# Mutational analysis of a nanobody against a DUF4760 domain-containing protein

The starting design is a nanobody (VHH) of 112 residues, modelled against a largely helical site on a DUF4760 domain-containing protein from Bacillota. All structures and binding effects described here are computed, not measured.

Target sequence: MSLKEKIEIGTSVISMLSIFFGMWFGFYQIKSTLLEQRFSNRLELADDLMSKYISLSEYASKAAFYLVADANDQAKNFKEYSGCVKKHMEELEKIKSKIAAYGSAELVSLFFDSYNDIQLKIQTRRIDFASCRNYFHSMPLIASCIKYDLTGEEVNPSIFYNSFMKELKKLEEAKGMEKFHETMIITNNKLVKKYNLSNKFIWKEVKE

Starting design: EVQLVESGGGLVQAGGSLRLSCVASGITLSGYGVAWYRQPPGNERDWVATIVFDTTFYADSVKGRFTVSRDNAKNTLYLQMNSLEPEDTATYYCWDVLSDIWGQGTLVTVSS

Predicted structure:
């Protein structure tokens, strides 16, 4: 093999390696860009969905508070109660389609089983306090499921309850509501089992 | 399909009593709250009384004279009005918090 032939083979190999490296680097840049866009889109969806669900949960907590609040100003309490119920229903309608479209099977089942139970009882005139209590008790767990579905982070439902539903702690001061918190924990843990959710969503009792 | 129908209004003398009824169809009155409002002639609607589950609320002007109650079996809301005064003259409406639906109203006239 002549020196000229060895040089021609060497330059051809270098040229082929340069083309391959350029193609590999271009592919890597496209893949990296697509992953960043997917992550950004999921963060925007998670922020929007979580913000709406937190708002919906806060309105529910305030509605319950004004229902059992001191009777100093019953006109104010009823006005605030009715406003919170309306806002809750408005946010619920906004989030419903997003959960159906983007929620895991577990989140969809948990959310729509609770939603449909309330709707059926309204339609059949069988709405009662127990039905509302169960709906209410599922809300911190649904928030944890939304967070997990959209971010992968497993946050215990107690954090959402304590952060965004603080008004409900005062419900235990109301007559007939003394075990509200204990009942919420029991209901949460029953639902975790029922829907085969993460064991990190088990709500442990507060230490005495 | 959802409908609230008030009845029981009429003419009554001051110091008299009336009982208003509101019958619901397509919704349950045991839900998130049903209220009585009244609209005096030439004035805005004023809140009168509300029942949410077992909790009752009253405007200061009617406390001790009016009683709101319900019959879940009949899906009916009641307003018992005692010691009526001429200023209680109004069209009385029932309103559902959940559906935001009003009835057609029933006229109460209290004469001197």
């Amino acid at each position: 093999m002549s020196l000229k032939e060895k040089i021609e083979i060497g330059t051809s190999v270098i040229s082929m390696l340069s083309i391959f490296f350029g193609m590999w680097f271009g592919f890597y840049q496209i893949k990296s860009t697509l992953l960043e866009q997917r992550f950004s889109n999921r963060l925007e969806l998670a922020d929007d969905l979580m913000s709406k669900y937190i708002s919906l949960s806060e309105y529910a907590s305030k509605a319950a508070f004004y229902l059992v609040a001191d009777a100093n100003d019953q006109a104010k309490n009823f006005k605030e109660y009715s406003g919170c119920v309306k806002k809750h229903m408005e946010e619920l309608e906004k989030i419903k389609s997003k959960i159906a479209a983007y929620g895991s099977a577990e989140l969809v089942s948990l959310f729509f089983d609770s939603y449909n139970d309330i709707q059926l009882k309204i339609q059949t005139r069988r709405i009662d306090f127990a039905s509302c209590r169960n709906y209410f008790h599922s809300m911190p767990l649904i928030a944890s499921c939304i967070k997990y579905d959209l971010t992968g982070e497993e946050v215990n439902p107690s954090i959402f309850y304590n952060s965004f539903m603080k008004e409900l702690k005062k419900l235990e001061e109301a007559k007939g509501m003394e075990k509200f918190h204990e009942t919420m924990i029991i209901t949460n843990n029953k639902l975790v089992k029922k829907y085969n959710l993460s064991n990190k969503f088990i709500w442990k009792e507060v230490k005495e | 399909e959802v409908q609230l129908v008030e009845s029981g209004g009429g003419l009554v003398q001051a110091g008299g009593s009336l009982r208003l009824s509101c019958v619901a169809s397509g919704i349950t009155l045991s839900g998130y709250g049903v209220a009585w409002y009244r609209q005096p002639p030439g004035n805005e609607r004023d809140w009168v009384a509300t029942i949410v589950f077992d909790t009752t609320f009253y405007a200061d002007s009617v406390k001790g004279r009016f009683t709101v109650s319900r019959d879940n079996a009949k899906n009916t809301l009641y307003l018992q009005m005692n010691s009526l005064e001429p200023e209680d003259t109004a069209t009385y409406y029932c309103w559902d918090v959940l559906s935001d639906i009003w009835g057609q109203g029933t006229l109460v006239t209290v004469s001197s």

Residues are numbered sequentially along each chain, without an antibody numbering scheme. The nanobody surrounds target Phe78 with Ala35, Trp47, Thr50, Trp95 and Val97. Its CDR2 covers target Leu67 and reaches Phe129 and Cys132, while CDR1 meets target Tyr81, Ile122 and Arg125. CDR3 lies along the target helix bearing Ser82, Val85, Lys86 and Met89. Each candidate mutates the working design, the best nanobody so far, and is compared with it.

## 1. Position 53

Phe53→His alters a CDR2 ring that packs against target Leu67, Asp128, Phe129 and Cys132. Predicted affinity decreases sharply, and the mutation is dropped. No reliable pose emerges. Histidine is smaller and more polar than phenylalanine, and probably suits this mostly hydrophobic patch poorly.

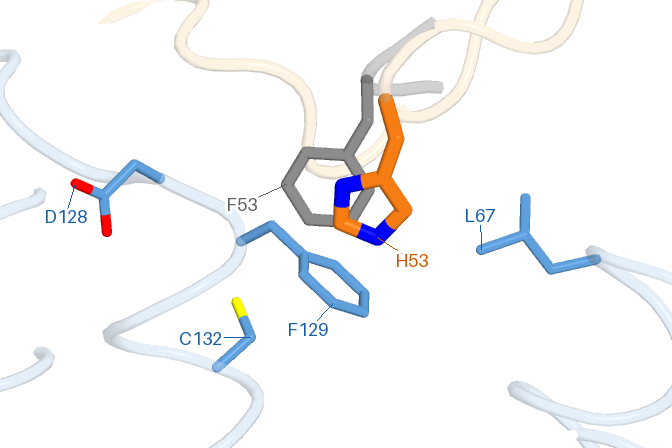
Phe53→His overlaid on the earlier pose near target Leu67, Asp128, Phe129 and Cys132, with the old side chain gray, the new one orange and target residues blue. The close-ups each come from a single predicted structure, whose polar contacts are dashed; the text goes by what most predictions agree on, which may be fewer bonds.

## 2. Positions 28 and 32

Thr28→Asp and Tyr32→Asp place two negative charges in CDR1. The threonine rests on target Ile122 and Arg125, and the tyrosine forms a backbone hydrogen bond to target Tyr81. The pair is predicted to be highly damaging and is discarded. The complex cannot be modelled with confidence. Shielding carboxylates from water may be costly here, though either mutation could be responsible.

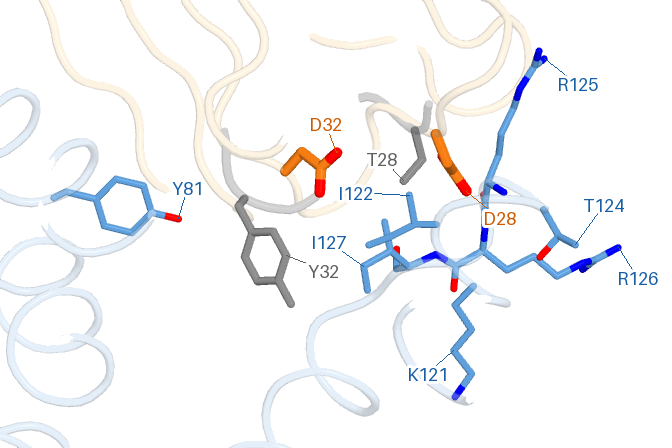
Thr28→Asp and Tyr32→Asp overlaid on the earlier pose near target Tyr81, Ile122 and Arg125.

## 3. Position 98

Leu98→Asn replaces a CDR3 side chain that lies against target Met89. Predicted binding is greatly reduced, so leucine stays. The candidate has no dependable pose, plausibly because a polar amide cannot replace leucine's hydrophobic contact.

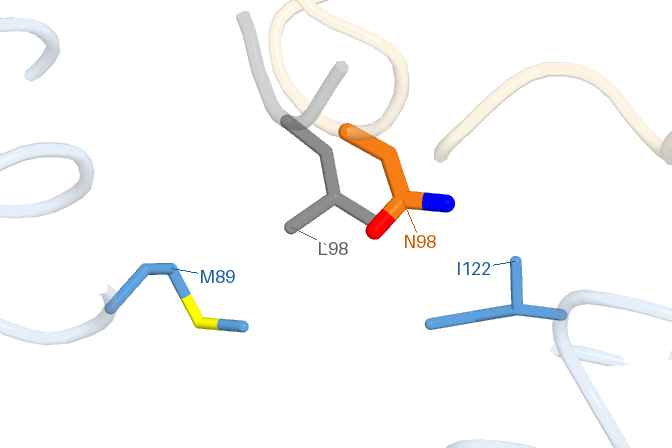
Leu98→Asn overlaid on the earlier pose near target Met89 and Ile122.

## 4. Positions 27, 53, 57 and 100

This candidate combines Ile27→Glu, Phe53→Met, Phe57→Ser and Asp100→Tyr. Ile27 has no persistent contact, Phe53 occupies the target's Leu67–Phe129 patch, Phe57 touches target Leu67 and Gln74, and Asp100 forms a salt bridge with target Lys86. Predicted binding is essentially unchanged, and the starting design is retained.

Glu27 stays clear of the target. Met53 packs on target Leu67, Ile127 and Cys132, Ser57 hydrogen-bonds to target Gln74, and Tyr100 leans on target Lys86. Methionine may preserve enough hydrophobic contact at 53, although gains and losses could be cancelling.

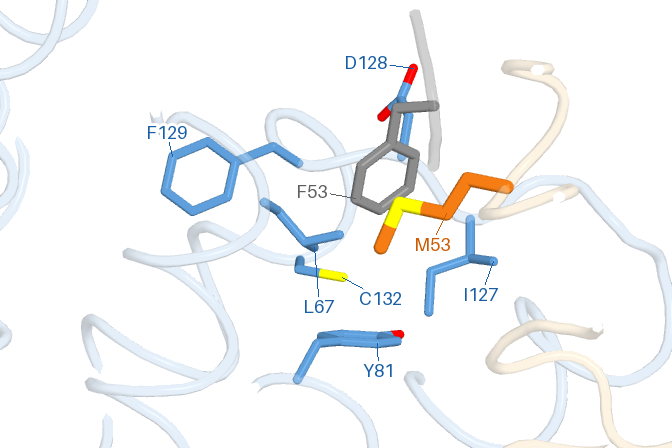
Phe53→Met beside target Leu67, Ile127, Phe129 and Cys132.

## 5. Position 33

Gly33→Thr adds a side chain at a CDR1 position with no regular target contact. The candidate ranks far worse and is set aside. No credible pose is found, and lost contacts cannot explain this. A branched residue may crowd the interface or disturb a backbone conformation that glycine permits.

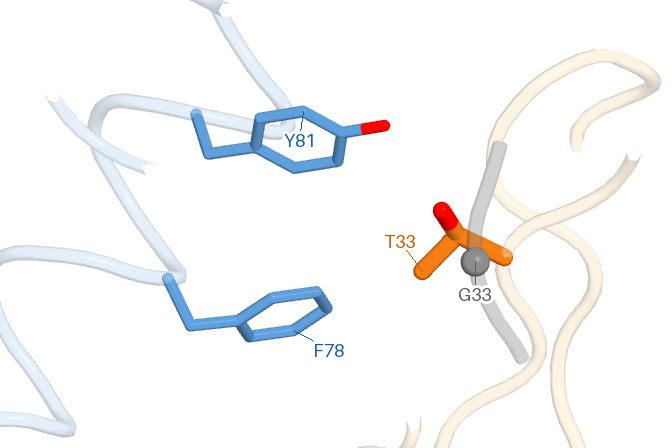
Gly33→Thr overlaid on the earlier pose near target Phe78 and Tyr81.

## 6. Positions 32, 52, 53 and 98

Tyr32→Leu, Val52→Trp, Phe53→Met and Leu98→Lys span all three CDRs. Tyr32 and Val52 contact target Tyr81, Val52 and Phe53 share target Leu67, and Leu98 touches target Met89. Together the mutations are predicted to impair binding severely, and none is kept. The pose becomes uncertain. Since candidate 4 accommodates Met53, the bulk of Trp52 or the charge of Lys98 may matter more, but neither is tested alone.

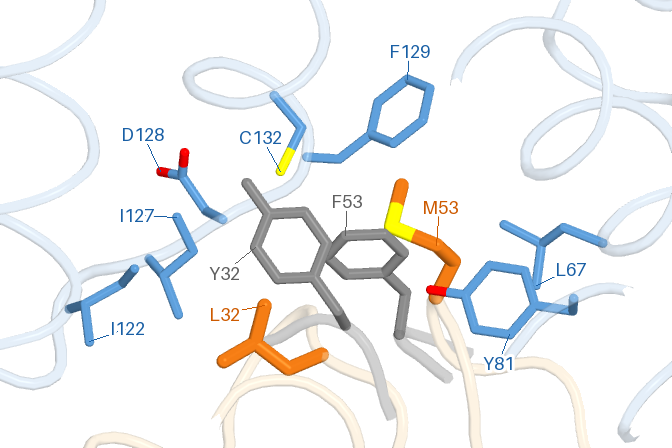
Phe53→Met and Tyr32→Leu overlaid on the earlier pose near target Leu67, Tyr81 and Phe129.

## 7. Position 50

Thr50→Ser removes a methyl group from a CDR2 residue that packs on target Phe78. Predicted affinity increases, and this becomes the working design. Ser50 still touches Phe78, and binder Val52 now reaches it too, suggesting that the smaller residue lets the ring settle against CDR2. Meanwhile, binder Trp95 loses target Lys86, and binder Asp54 comes near the like-charged target Asp128.

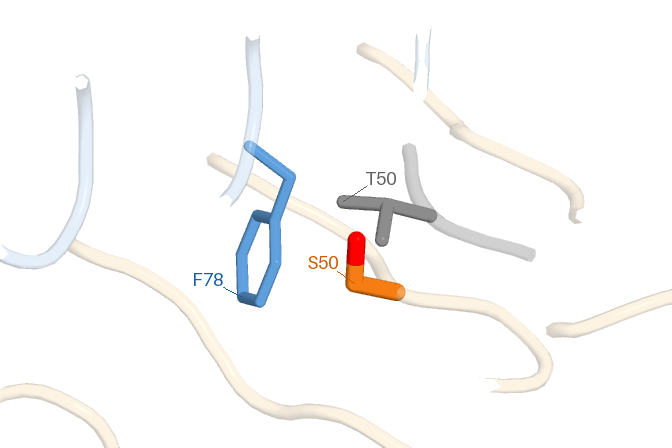
Thr50→Ser beside target Phe78.

## 8. Positions 28 and 52

Thr28→Tyr and Val52→Ile enlarge two side chains. In the working design, Thr28 only grazes target Gln123, while Val52 contacts target Leu67, Phe78 and Tyr81. The candidate ranks worse and is not adopted. Tyr28 packs on target Gln123 and Arg125, and Ile52 keeps valine's partners. The added contacts do not explain the decline, though isoleucine may fit a confined space less well.

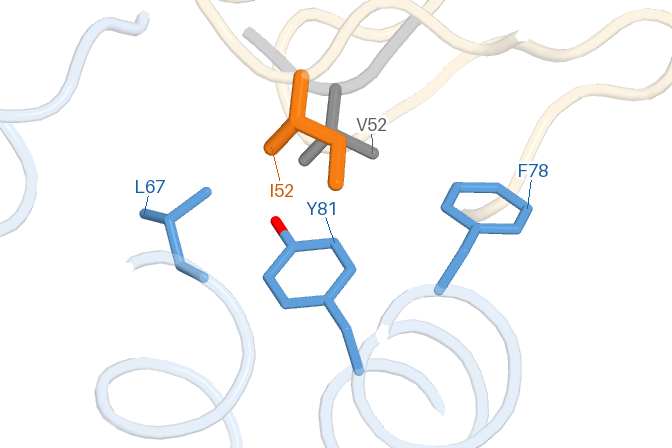
Val52→Ile among target Leu67, Phe78 and Tyr81.

## 9. Positions 54 and 57

Asp54→Asn neutralizes the charge near target Asp128, and Phe57→Tyr adds a hydroxyl to the ring touching target Leu67 and Gln74. The pair is predicted to be tolerated without clear gain, so the working design stands. Asn54 hydrogen-bonds to the backbone of target Ile127, while Tyr57 keeps Gln74 but loses Leu67. Relieved repulsion may be offset by poorer packing.

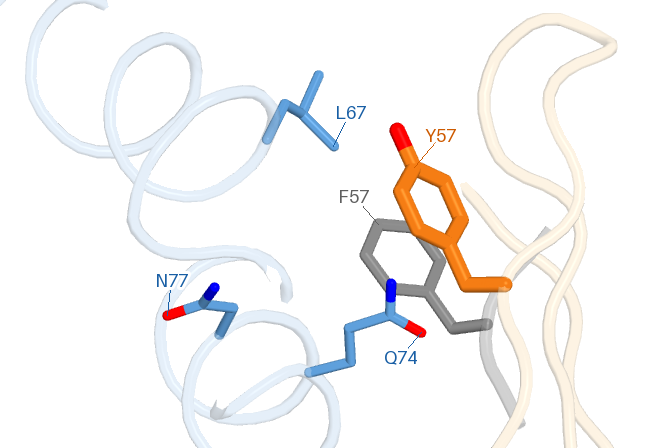
Phe57→Tyr near target Leu67, Gln74 and Asn77.

## 10. Positions 30, 32, 50 and 54

Ser30→Met, Tyr32→Met and Ser50→Met accompany Asp54→Asn. Ser30 brushes target Ile122, and Tyr32 packs on target Val85 and Ile122 while its backbone bonds to Tyr81. Ser50 touches target Phe78, and Asp54 lies near target Asp128. Predicted affinity decreases steeply, and all four are discarded.

Met30 packs on Ile122, Met32 loses that contact, Met50 reaches both Phe78 and Tyr81, and Asn54 scarcely meets Asp128. Crowding by Met50 would fit the benefit of serine over threonine, but this candidate does not isolate it.

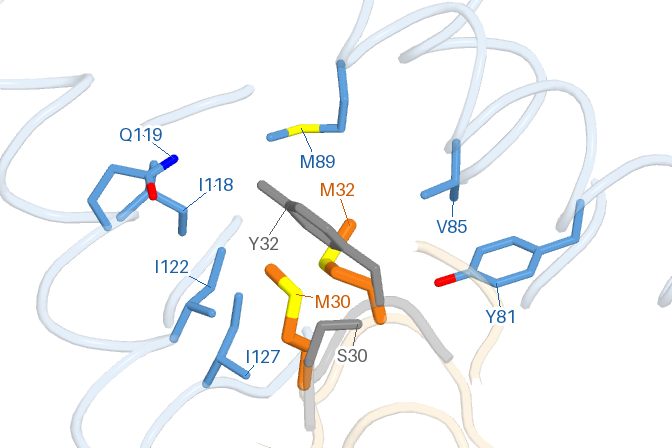
Tyr32→Met and Ser30→Met near target Tyr81, Val85 and Ile122.

## 11. Positions 32 and 97

Tyr32→Leu trims the residue contacting target Tyr81, Val85 and Ile122, while Val97→Phe enlarges one contacting target Phe78, Ser82 and Val85. Predicted binding is improved, and both mutations enter the working design.

Leu32 retains the backbone bond to Tyr81 and packs on target Ile127. Phe97 lies along target Ser82, Val85 and Lys86. Binder Asp96 gains a salt bridge with target Arg125, binder Leu98 meets target Ile122 and Arg125, and the repulsion at binder Asp54 disappears. The benefit may come from this wider rearrangement and cannot be assigned to either mutation. Leu32 also appears in candidate 6, so it is unlikely to explain that loss alone.

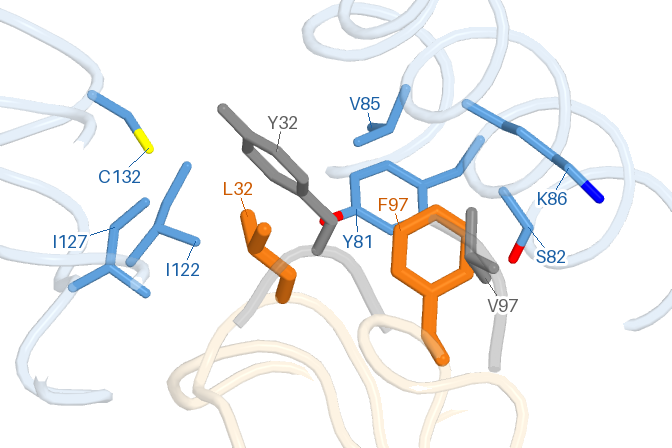
Tyr32→Leu and Val97→Phe near target Tyr81, Ser82, Val85, Lys86 and Ile127.

## 12. Position 31

Gly31→Glu introduces an acidic side chain where CDR1 makes marginal contact with target Ile127. Predicted binding is about the same, and glycine is retained. Glu31 packs on Ile127, but binder Ser30 loses target Arg125, perhaps an even exchange.

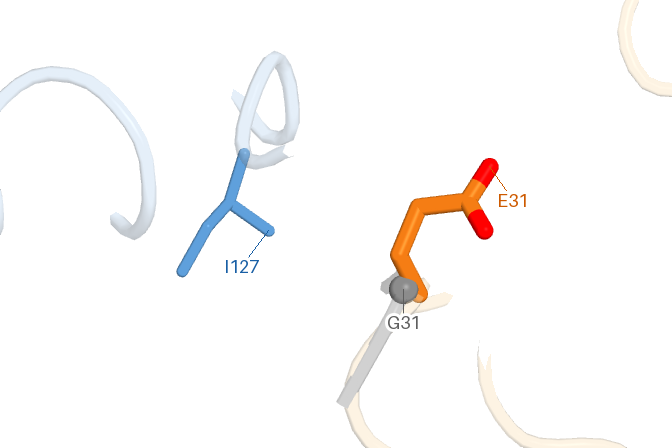
Gly31→Glu beside target Ile127.

## 13. Positions 28, 55, 58 and 100

The mutations here are Thr28→Gln, Thr55→Phe, Tyr58→Leu and Asp100→Glu. Thr28 now packs on target Arg125 and shares a backbone hydrogen bond with it. Thr55 touches target Leu67, Tyr58 has a backbone bond to target Gln74, and Asp100 no longer holds a steady contact. The combination is predicted to be advantageous and is carried forward.

Gln28 and Leu58 preserve their predecessors' interactions. Phe55 spreads across target Leu67, Val68 and Phe129, and the longer Glu100 restores the salt bridge to target Lys86. Broader hydrophobic cover and the recovered charge pair are plausible contributors, though their effects are not separated.

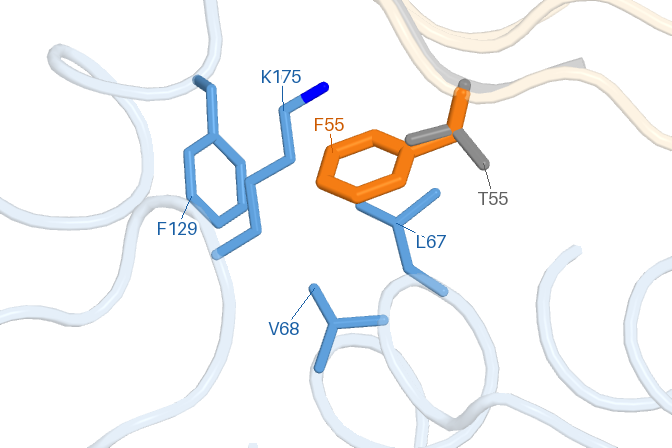
Thr55→Phe near target Leu67, Val68, Phe129 and Lys175.

## 14. Position 99

Ser99→Gly removes a CDR3 side chain that only skims target Arg125. The candidate ranks about level with the working design, which is kept. Gly99 is equally peripheral, and binder Ser30 loses its Arg125 contact. The serine side chain appears to contribute little.

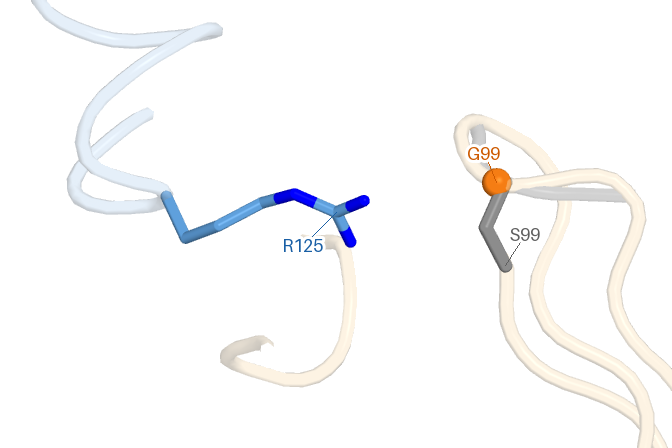
Ser99→Gly near target Arg125.

## 15. Position 96

Asp96→Ser removes the CDR3 carboxylate paired with target Arg125. The mutation is predicted to impair binding, so aspartate remains. Ser96 makes no stable contact. Binder Gln28 loses its backbone bond to Arg125, Ser30 loses its packing there, and Phe53 no longer meets target Ile127. The salt bridge may therefore help position this target loop for several partners.

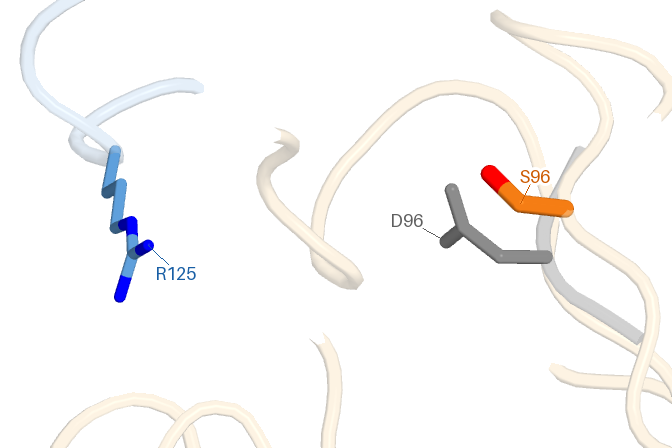
Asp96→Ser near target Arg125.

## 16. Positions 30, 53, 55 and 57

Ser30→Trp enlarges a residue touching target Arg125. Phe53→Met, Phe55→Gln and Phe57→Asp replace three rings that share target Leu67 and together extend from Gln74 and Phe78 to Phe129 and Cys132. Predicted binding is drastically reduced, and the candidate is abandoned. It yields no trustworthy pose. Dismantling the aromatic cluster and putting polar groups in it is a likely cause, although Trp30 could also clash.

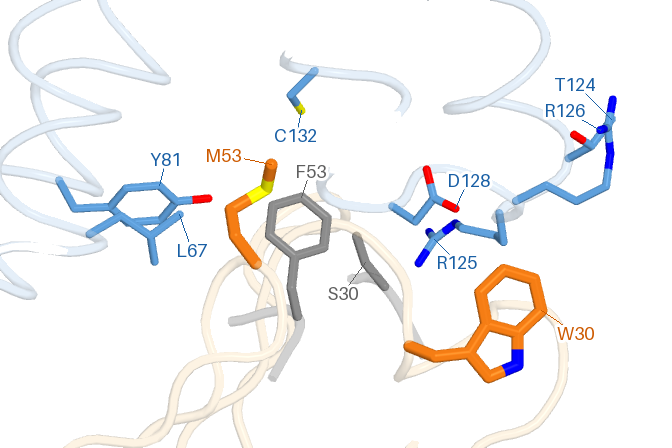
Phe53→Met and Ser30→Trp overlaid on the earlier pose near target Leu67, Arg125 and Cys132.

## 17. Positions 28 and 55

Gln28→Thr restores the original residue beside target Arg125, and Phe55→Gly removes the ring covering target Leu67, Val68 and Phe129. Predicted affinity decreases, and neither is retained. Thr28 still packs on Arg125 but lacks the backbone bond, while Gly55 loses steady contact with the target. This is consistent with a useful role for Phe55, without isolating it.

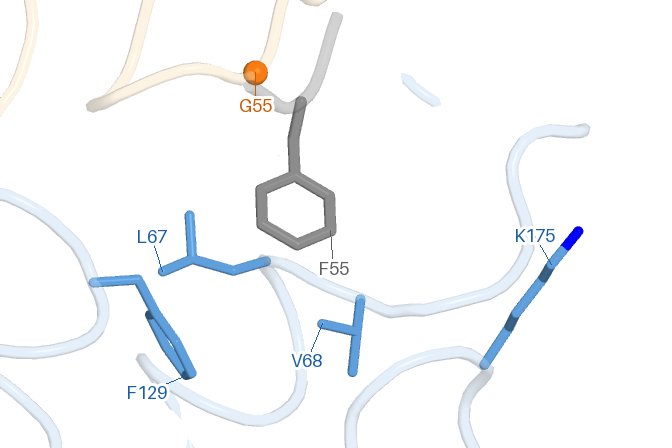
Phe55→Gly near target Leu67, Val68, Phe129 and Lys175.

## 18. Position 53

Phe53→Tyr adds a hydroxyl to the ring contacting target Leu67, Ile127, Asp128, Phe129 and Cys132. The candidate ranks worse, and phenylalanine stays. Tyr53 keeps these contacts except Ile127, and binder Asp60 approaches the like-charged target Asp73. As with histidine, added polarity seems unwelcome at this position.

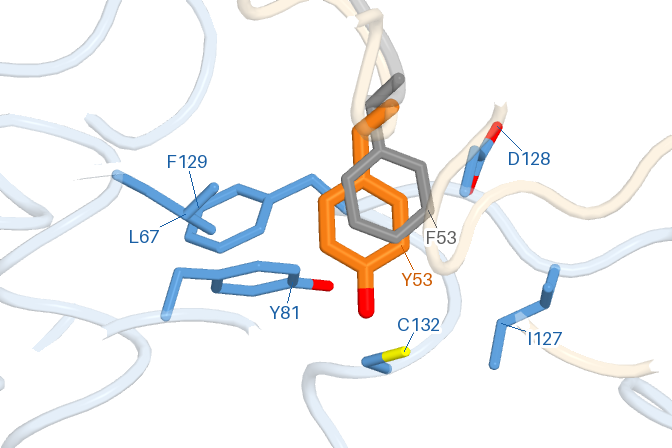
Phe53→Tyr among target Leu67, Ile127, Asp128, Phe129 and Cys132.

## The final design and what the target favors

Candidate 13 is the best overall, ranking far better than the start, with a confidently predicted interface. It carries Thr28→Gln, Tyr32→Leu, Thr50→Ser, Thr55→Phe, Tyr58→Leu, Val97→Phe and Asp100→Glu.

Final design: EVQLVESGGGLVQAGGSLRLSCVASGIQLSGLGVAWYRQPPGNERDWVASIVFDFTFLADSVKGRFTVSRDNAKNTLYLQMNSLEPEDTATYYCWDFLSEIWGQGTLVTVSS

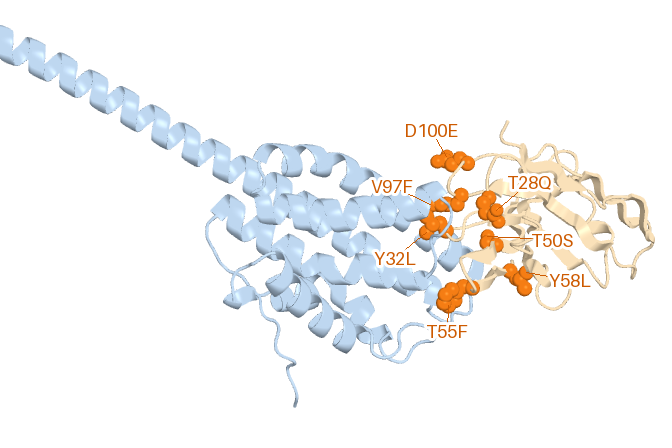
The final complex, with the target pale blue, the binder pale orange and side chains that differ from the start shown as orange spheres.

The predictions favor hydrophobic cover over target Leu67, Val68, Phe129 and Cys132, supplied by binder phenylalanines 53, 55 and 57. Around target Phe78 and Tyr81 they favor compact binder residues, namely Gly33, Ser50 and Val52, alongside framework Trp47. Binder Leu32, Phe97 and Leu98 provide nonpolar packing on target Ile127, Val85 and Ile122, respectively, while backbone hydrogen bonds link binder positions 28, 32 and 58 to target Arg125, Tyr81 and Gln74.

Acidic residues are favored where they pair with a basic partner: binder Asp96 with target Arg125 and, less certainly, binder Glu100 with target Lys86. Binder positions 31 and 99 appear permissive. The predictions argue against polar substitutions at binder positions 53 and 98, a branched side chain at 33 and, on evidence from combined mutations, extra bulk at 50 or 52.